Mutations in a nanobody designed against a PemK/MazF family toxin

The target is a PemK/MazF family toxin of a type II toxin-antitoxin system.

Target sequence: MTERPAPPLPEPGDLWDYPYLWAWQAERGEEEGRKNRPCAVALAVRKHQGQTEVILLPVTSQQPPAERSCVEVPEIERKRAGLDELIRLWVICDEFNADLPEQSYYFEPHGRLGAFSRSFTKILQSALAKAIRSRRAITINRR

Starting nanobody, numbered sequentially: QVQLQESGGGLVQAGGSLRLSCAASGNTRSLQLMGWYRQAPGKEREFVAAITRGGITFYADSVKGRFTISRDNAKNTVYLQMNSLKPEDTAVYYCASVFGKYWGQGTQVTVSS

In silico complex, binder last:
């Protein structure tokens, strides 16, 4: 036994430690995330030519403003996914990063943190779809 | 800064087809999810379709099977192929960055019975 196979591709429900780029950072011209954070894979779609596109939703410990679309992570799901069980966490569902794991160096071999249940993953997918349909204007703060 | 310009609207009879285009210019890196919304007179703006840079698509139930969204990243252009058009599809169609702040000016689609 000389080598381990490449890490498996991200699947819906996975949590990955990922250098998420927030929408406000992208608007300022930033090209890479500042720090890694847990991100939930909402969707993974196999494209022709063997590429997979994944949609990543950021997890935060800061309660989002009321106008943001988000889902609070229940304690049982924090435990299941290997997240900090002692603090409240939310998945933001009105922005995302998209990536191609076969071509991305952002998916490091040990970056998978765990996974949410199938039922909670469906809740996240539904929240994302609702945010897209309603098109909530989560804009950068105006001062 | 990003600018979005729609084209391809017009008058068409029920059962007909139109193809809308949305050309994006400027800093298009932030345009991960592009989409189409529409607004009929006296109604709220409603979602039609969206597509990611990598080709994942989303559709409103009212247009599934009739409309197809596609994207040409080399041209920074998003398309909406609208088939089997109905009078209730009559609206101003807007191209948008779905979660961002950019909207096009809109293009009128009128479907006569």
């Amino acid at each position: 036994m000389t080598e381990r196979p490449a890490p498996p591709l991200p699947e819906p429900g996975d949590l990955w430690d990922y250098p998420y780029l927030w929408a406000w950072q992208a608007e300022r011209g930033e090209e890479e995330g500042r720090k890694n954070r847990p991100c939930a894979v909402a969707l993974a779609v196999r494209k022709h030519q063997g590429q997979t596109e994944v949609i990543l939703l950021p997890v935060t410990s800061q309660q989002p403003p009321a106008e943001r679309s988000c889902v609070e992570v229940p304690e049982i799901e924090r435990k299941r996914a290997g997240l900090d069980e002692l603090i409240r966490l939310w998945v933001i569902c009105d922005e995302f990063n998209a990536d191609l794991p076969e071509q991305s160096y952002y998916f490091e071999p040990h970056g998978r943190l765990g996974a949410f249940s199938r039922s909670f993953t469906k809740i996240l997918q539904s929240a994302l779809a609702k945010a897209i349909r309603s098109r909530r204007a989560i804009t950068i703060n105006r001062r | 800064q990003v600018q979005l310009q729609e084209s391809g609207g017009g008058l068409v009879q029920a059962g007909g087809s139109l193809r809308l285009s949305c050309a994006a210019s400027g800093n298009t890196r932030s345009l991960q999810l592009m989409g189409w919304y529409r607004q009929a007179p006296g109604k709220e703006r409603e979602f039609v379709a969206a597509i990611t840079r990598g080709g994942i698509t989303f559709y409103a139930d009212s247009v599934k099977g009739r409309f197809t969204i596609s994207r040409d990243n080399a041209k920074n252009t998003v398309y909406l192929q609208m088939n089997s058009l109905k009078p209730e599809d009559t609206a101003v169609y807007y191209c948008a960055s779905v979660f961002g702040k950019y909207w096009g000016q809109g293009t009128q689609v009128t479907v006569s019975s």

All structures are computer models, and all effects on binding are predicted from them rather than measured.

1. Leu33Ala/Phe99Tyr sharply lowers predicted affinity relative to the starting design, which remains the baseline. Leu33 in CDR1 lies against target Phe96 and Ile132, while Phe99 in CDR3 contacts these and target Asp94, Glu95, Leu128 and Ala131. The mutant has no reliable pose. Shortening the leucine or burying a hydroxyl could each disturb this largely nonpolar cluster.

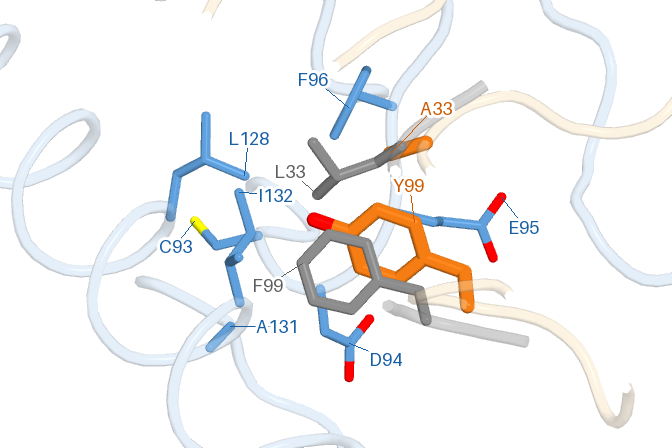
Leu33Ala/Phe99Tyr near target Phe96, Leu128 and Ile132, with old side chains gray, new ones orange and target residues blue. The close-ups each come from a single predicted structure, whose polar contacts are dashed; some don't hold up in repeat predictions, and the text doesn't count them.

2. With Gly54Lys/Phe99Trp, predicted affinity falls. In the baseline, the backbone of Gly54 in CDR2 hydrogen-bonds to target Lys47 and Glu53. The mutant sits differently, with Lys54 salt-bridging to target Glu108 and Trp99 lying among target residues including Pro8, Leu9 and Trp16. The original site may lack room for the added bulk.

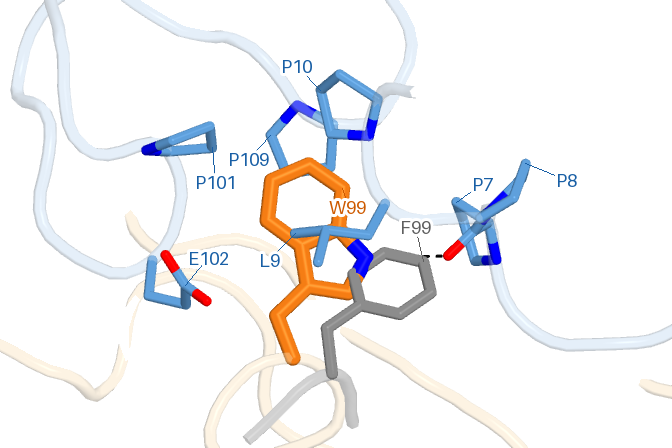
Phe99Trp near target Pro8, Leu9 and Pro109, with the old binder laid onto the new pose.

3. Arg29Gly/Ala50Ser causes a large fall in predicted affinity. Arg29 in CDR1 forms a salt bridge with target Glu31, and Ala50 in CDR2 only grazes target Ile132. The mutant cannot be placed with confidence. Losing the charge pair is a plausible cause, though the serine may also contribute.

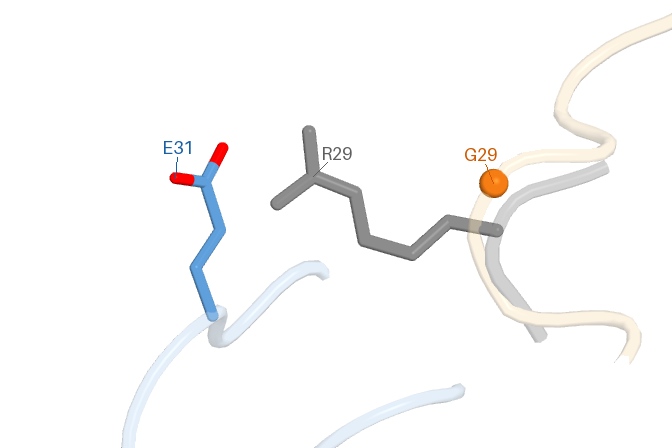
Arg29Gly beside target Glu31, superimposed on the baseline pose.

4. Arg53Ser/Phe58Tyr, both in CDR2, lowers predicted affinity. Binder position 53 makes little contact in either form. Phe58 rests on target Leu43 and Ile132, whereas Tyr58 keeps only the latter, suggesting that a hydroxyl suits this aliphatic surface poorly.

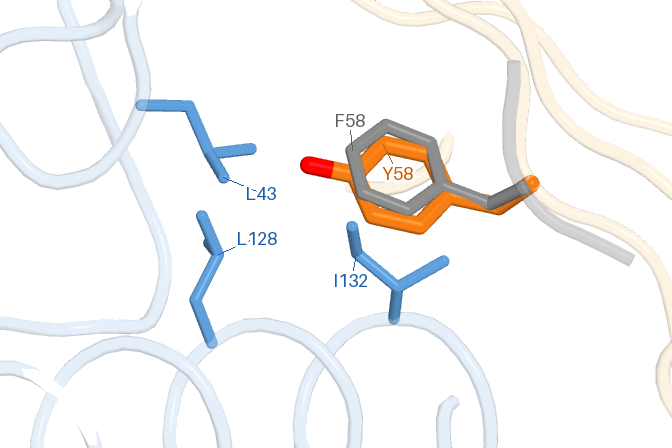
Phe58Tyr with target Leu43, Leu128 and Ile132.

5. For Gly54Asp/Ile56Val, predicted affinity falls steeply. Ile56 in CDR2 covers the target strand residues Val45, Glu53 and Ile55. No dependable pose emerges for the mutant, but valine would offer less surface, and Asp54 could bring a like charge close to target Glu53.

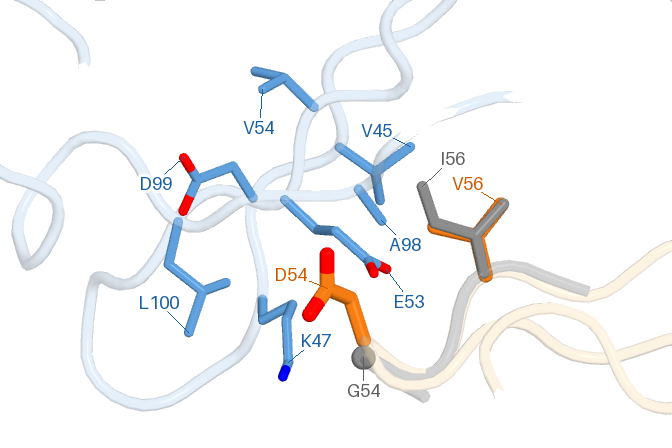
Gly54Asp/Ile56Val on the baseline pose, near target Val45, Lys47 and Glu53.

6. Arg53Asn/Lys101Pro raises predicted affinity and becomes the baseline. Binder position 53 only brushes target Glu53 before and after. In CDR3, Lys101 lightly contacts target Glu27 and Arg135, and Pro101 only Glu27. These marginal contacts do not explain the gain.

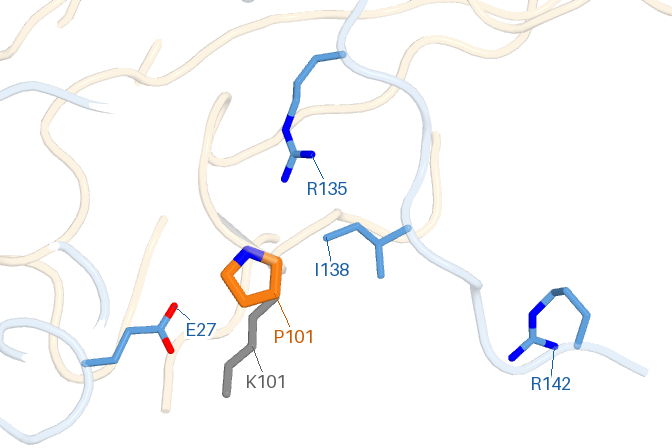
Lys101Pro with target Glu27, Arg135, Ile138 and Arg142.

7. Phe99Glu/Gly100Val drops predicted affinity far below the new baseline. The backbone of Gly100 in CDR3 hydrogen-bonds to Arg135 in a target loop, and the mutant has no trustworthy pose. A branched valine may distort that backbone, while glutamate in place of the Phe99 ring could be repelled by target Asp94 and Glu95.

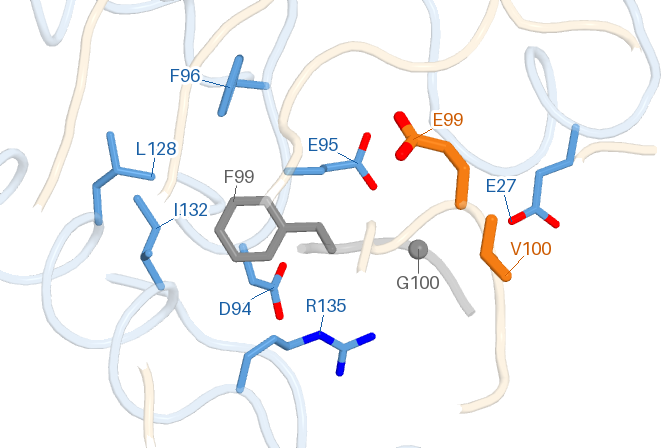
Phe99Glu/Gly100Val on the baseline pose, near target Asp94, Glu95, Phe96 and Arg135.

8. With Ile56Asn/Phe99Ser, predicted affinity rises, and both mutations are carried forward. Asn56 keeps the isoleucine's packing against target Val45 and Ile55, though not Leu43, and hydrogen-bonds to the backbone and side chain of target Glu53. Ser99 gives up the ring's broad packing for a hydrogen bond to the backbone of target Ala137. As the pose shifts, binder Leu33 leaves target Phe96, binder Phe58 reaches target Leu128, and binder Val98 settles against target Arg135. Well-placed polar groups may outweigh the lost nonpolar contact, although neither mutation can be credited alone.

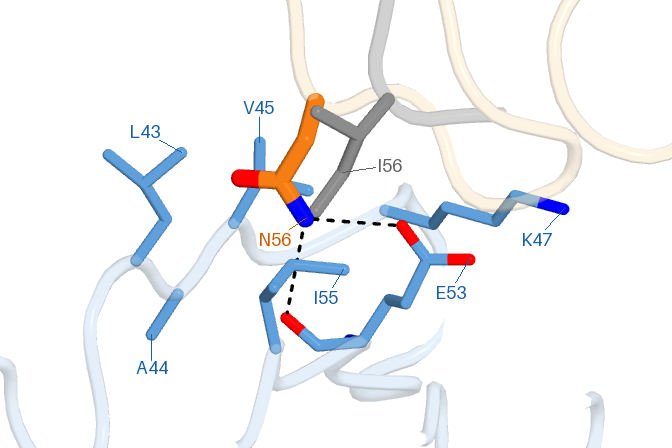
Ile56Asn among target Leu43, Val45, Glu53 and Ile55.

9. Gly54Ser/Gly100Thr greatly reduces predicted affinity. In the baseline, these glycines bond through their backbones to target Glu53 and Arg135, respectively. The mutant's placement is uncertain. Glycine permits close approach and unusual backbone angles, so even a small side chain may be costly at one or both sites.

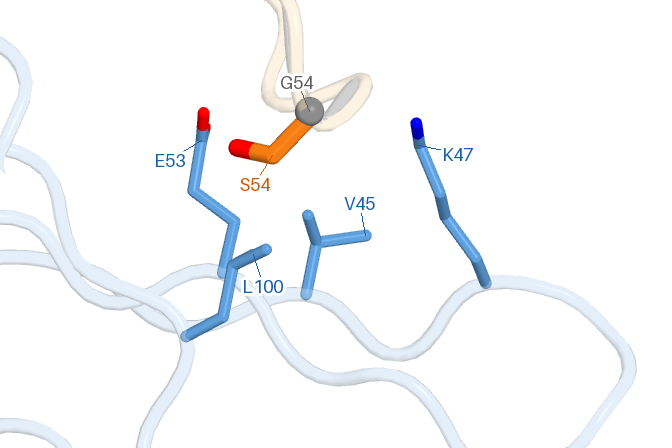
Gly54Ser overlaid on the baseline pose, with target Val45, Lys47 and Glu53.

10. For Gln32Leu/Gly100Glu, the fall in predicted affinity is large. Gln32 in CDR1 lies against target Thr139 and hydrogen-bonds to target Asn141, whereas Leu32 touches both but cannot form that bond. Glu100 retains the backbone bond to target Arg135. The cost may come from the missing amide, or from strain or charge at position 100 that the contacts do not reveal.

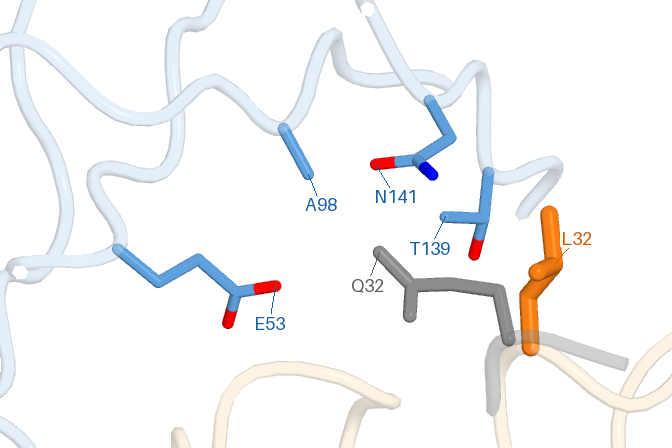
Gln32Leu beside target Thr139 and Asn141.

11. Phe58Ile/Val98Ile increases predicted affinity and is adopted as the baseline. Ile58 loses target Leu128 but still spans target Leu43 on a strand and Ala129 and Ile132 on a helix. Ile98 in CDR3 keeps the valine's packing against target Ile132 and Arg135, without its backbone bond to Arg135. Elsewhere, binder Ser99 loses its bond to target Ala137, framework Tyr37 gains one to the backbone of target Arg133, and binder Asn56 now contacts target Leu43 and bonds to the backbone of Ala44. The pair may let neighboring residues seat more closely.

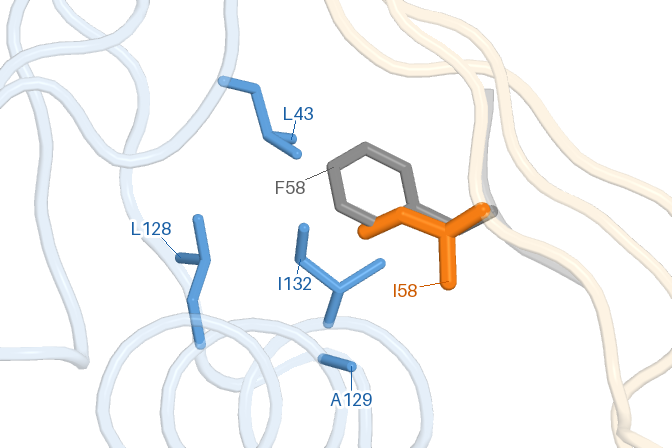
Phe58Ile with target Leu43, Leu128, Ala129 and Ile132.

12. Gln32Asn/Pro101Lys leaves predicted affinity about the same and is not kept. The shorter Asn32 contacts target Thr139 instead of Asn141, and binder position 101 skims target Arg135 either way. Binder Leu33 loses target Thr139, binder Ile98 loses target Ile132, and binder Ser97 loses its backbone bond to target Arg135. The contacts do not explain why these losses cost so little, but the result suggests that Pro101 is dispensable.

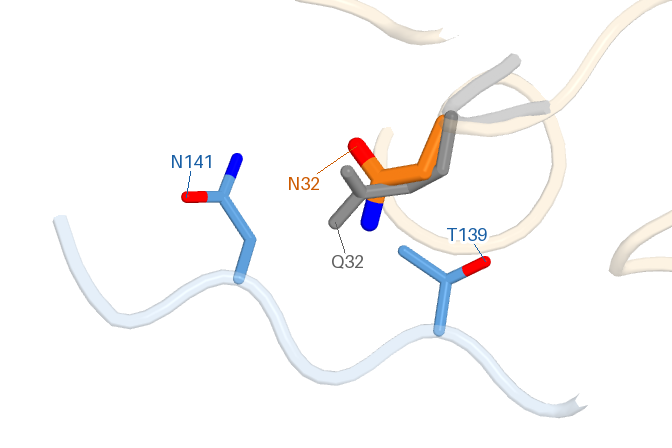
Gln32Asn next to target Thr139 and Asn141.

13. With Gly54Arg/Gly55His, predicted affinity falls sharply. Gly54 bonds to target Glu53, while its CDR2 neighbor Gly55 just reaches target Val45 and Glu53. The mutant yields no convincing pose, perhaps because this glycine-rich segment cannot keep its shape with bulky side chains.

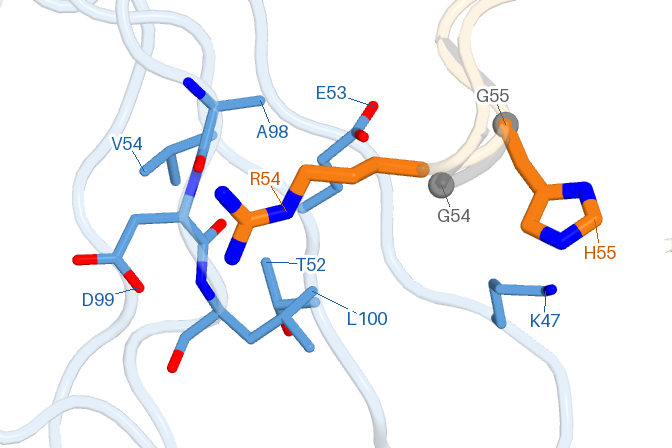
Gly54Arg/Gly55His on the baseline pose, near target Lys47, Glu53 and Val54.

14. Gly54Asn/Gly100Ser brings a large loss of predicted affinity. The mutant is modelled too uncertainly to show whether the backbone bonds to target Glu53 and Arg135 survive. Asparagine and serine often replace glycine in turns, so at least one of these sites appears unusually restrictive.

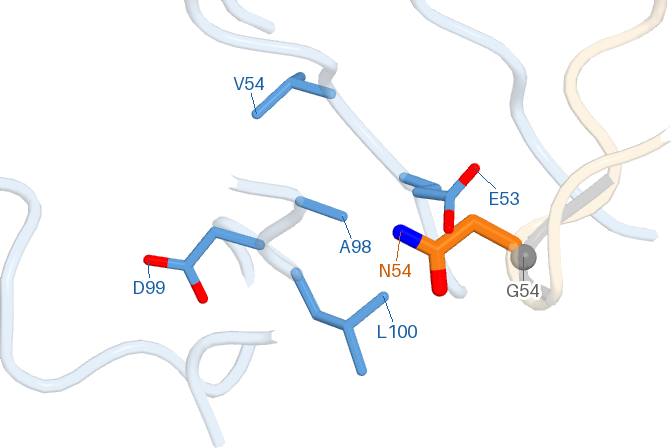
Gly54Asn laid onto the baseline pose, with target Glu53, Val54 and Ala98.

15. For Asn56Gln/Ser99Phe, predicted affinity is much lower. Asn56 fits against target Leu43, Ala44, Val45 and Ile55 and hydrogen-bonds to Ala44 and Glu53, while binder Ser99 scarcely meets target Ala137 and Thr139. The mutant has no well-defined placement. Glutamine's extra methylene may misalign the amide, or the original phenylalanine may no longer fit the shifted interface.

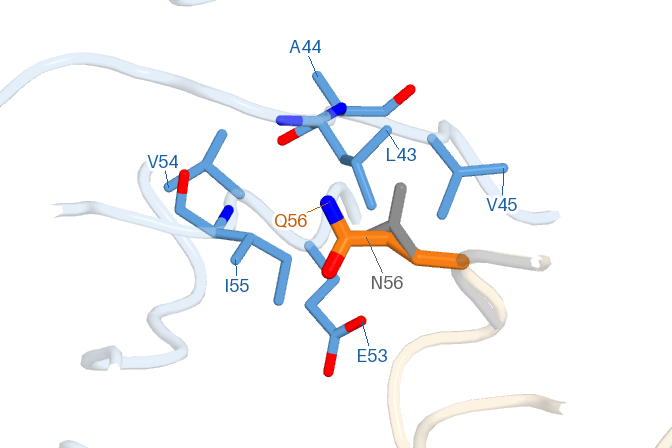
Asn56Gln on the baseline pose, among target Leu43, Ala44, Val45, Glu53 and Ile55.

16. Gly54Lys/Gly100Glu lowers predicted affinity steeply, and the baseline stands. Long, charged side chains replace the glycines that bond to target Glu53 and Arg135, and no reliable pose results. Although each charge is opposite to that of its partner, crowding or backbone strain may outweigh any attraction.

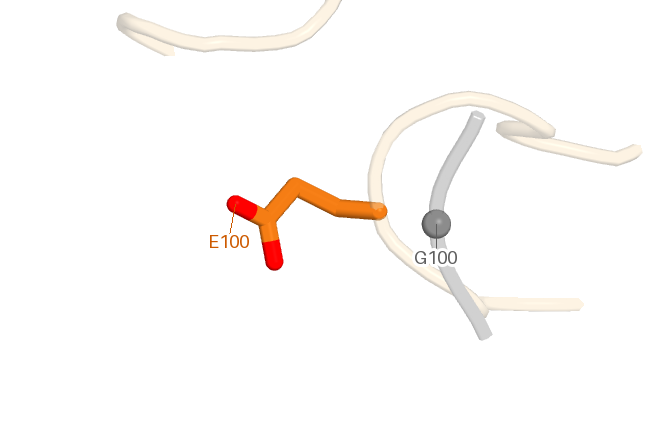
Gly100Glu on the baseline pose, with no target residue near enough to be drawn.

The best design overall is mutant 11, which carries Arg53Asn/Ile56Asn/Phe58Ile/Val98Ile/Phe99Ser/Lys101Pro. Its predicted affinity is far above that of the starting nanobody, and its interface is modelled with confidence.

Final sequence: QVQLQESGGGLVQAGGSLRLSCAASGNTRSLQLMGWYRQAPGKEREFVAAITNGGNTIYADSVKGRFTISRDNAKNTVYLQMNSLKPEDTAVYYCASISGPYWGQGTQVTVSS

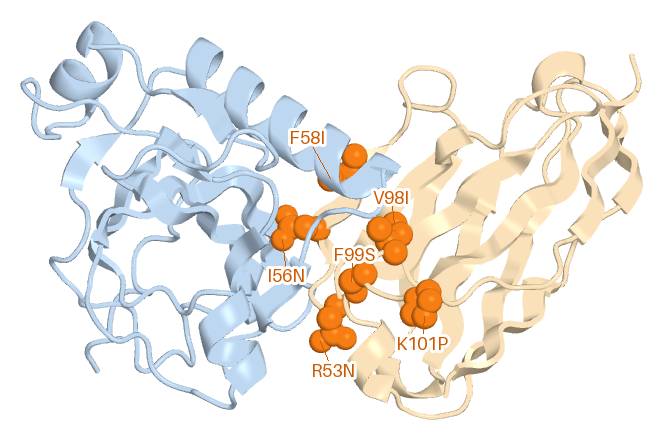
The final complex, with the target pale blue, the binder pale orange and side chains that differ from the start as orange spheres.

The predictions favor a binder that engages both the target's strands and its helix and loop around Ile132 and Arg135. On the strands, they favor a short amide at binder position 56, able to bond to target Ala44 and Glu53, with binder Thr52 and Gly54 also bonding to Glu53. An amide also appears suitable at binder position 32, near target Thr139 and Asn141. Around target Ile132, they favor aliphatic side chains at binder positions 33, 58 and 98, with a small serine at 99 in this pose. Framework aromatics Tyr37, Phe47 and Trp103 cover target Arg133 and Arg135, and the backbones of binder Ser97 and Gly100 bond to Arg135.

Because the mutations come in pairs, preferences at single positions remain inferences. Still, every mutant that replaces binder Gly54 or Gly100 loses predicted affinity, so both are best left as glycine. The predictions also argue against trimming binder Leu33, lengthening Asn56 or placing a tyrosine at position 58.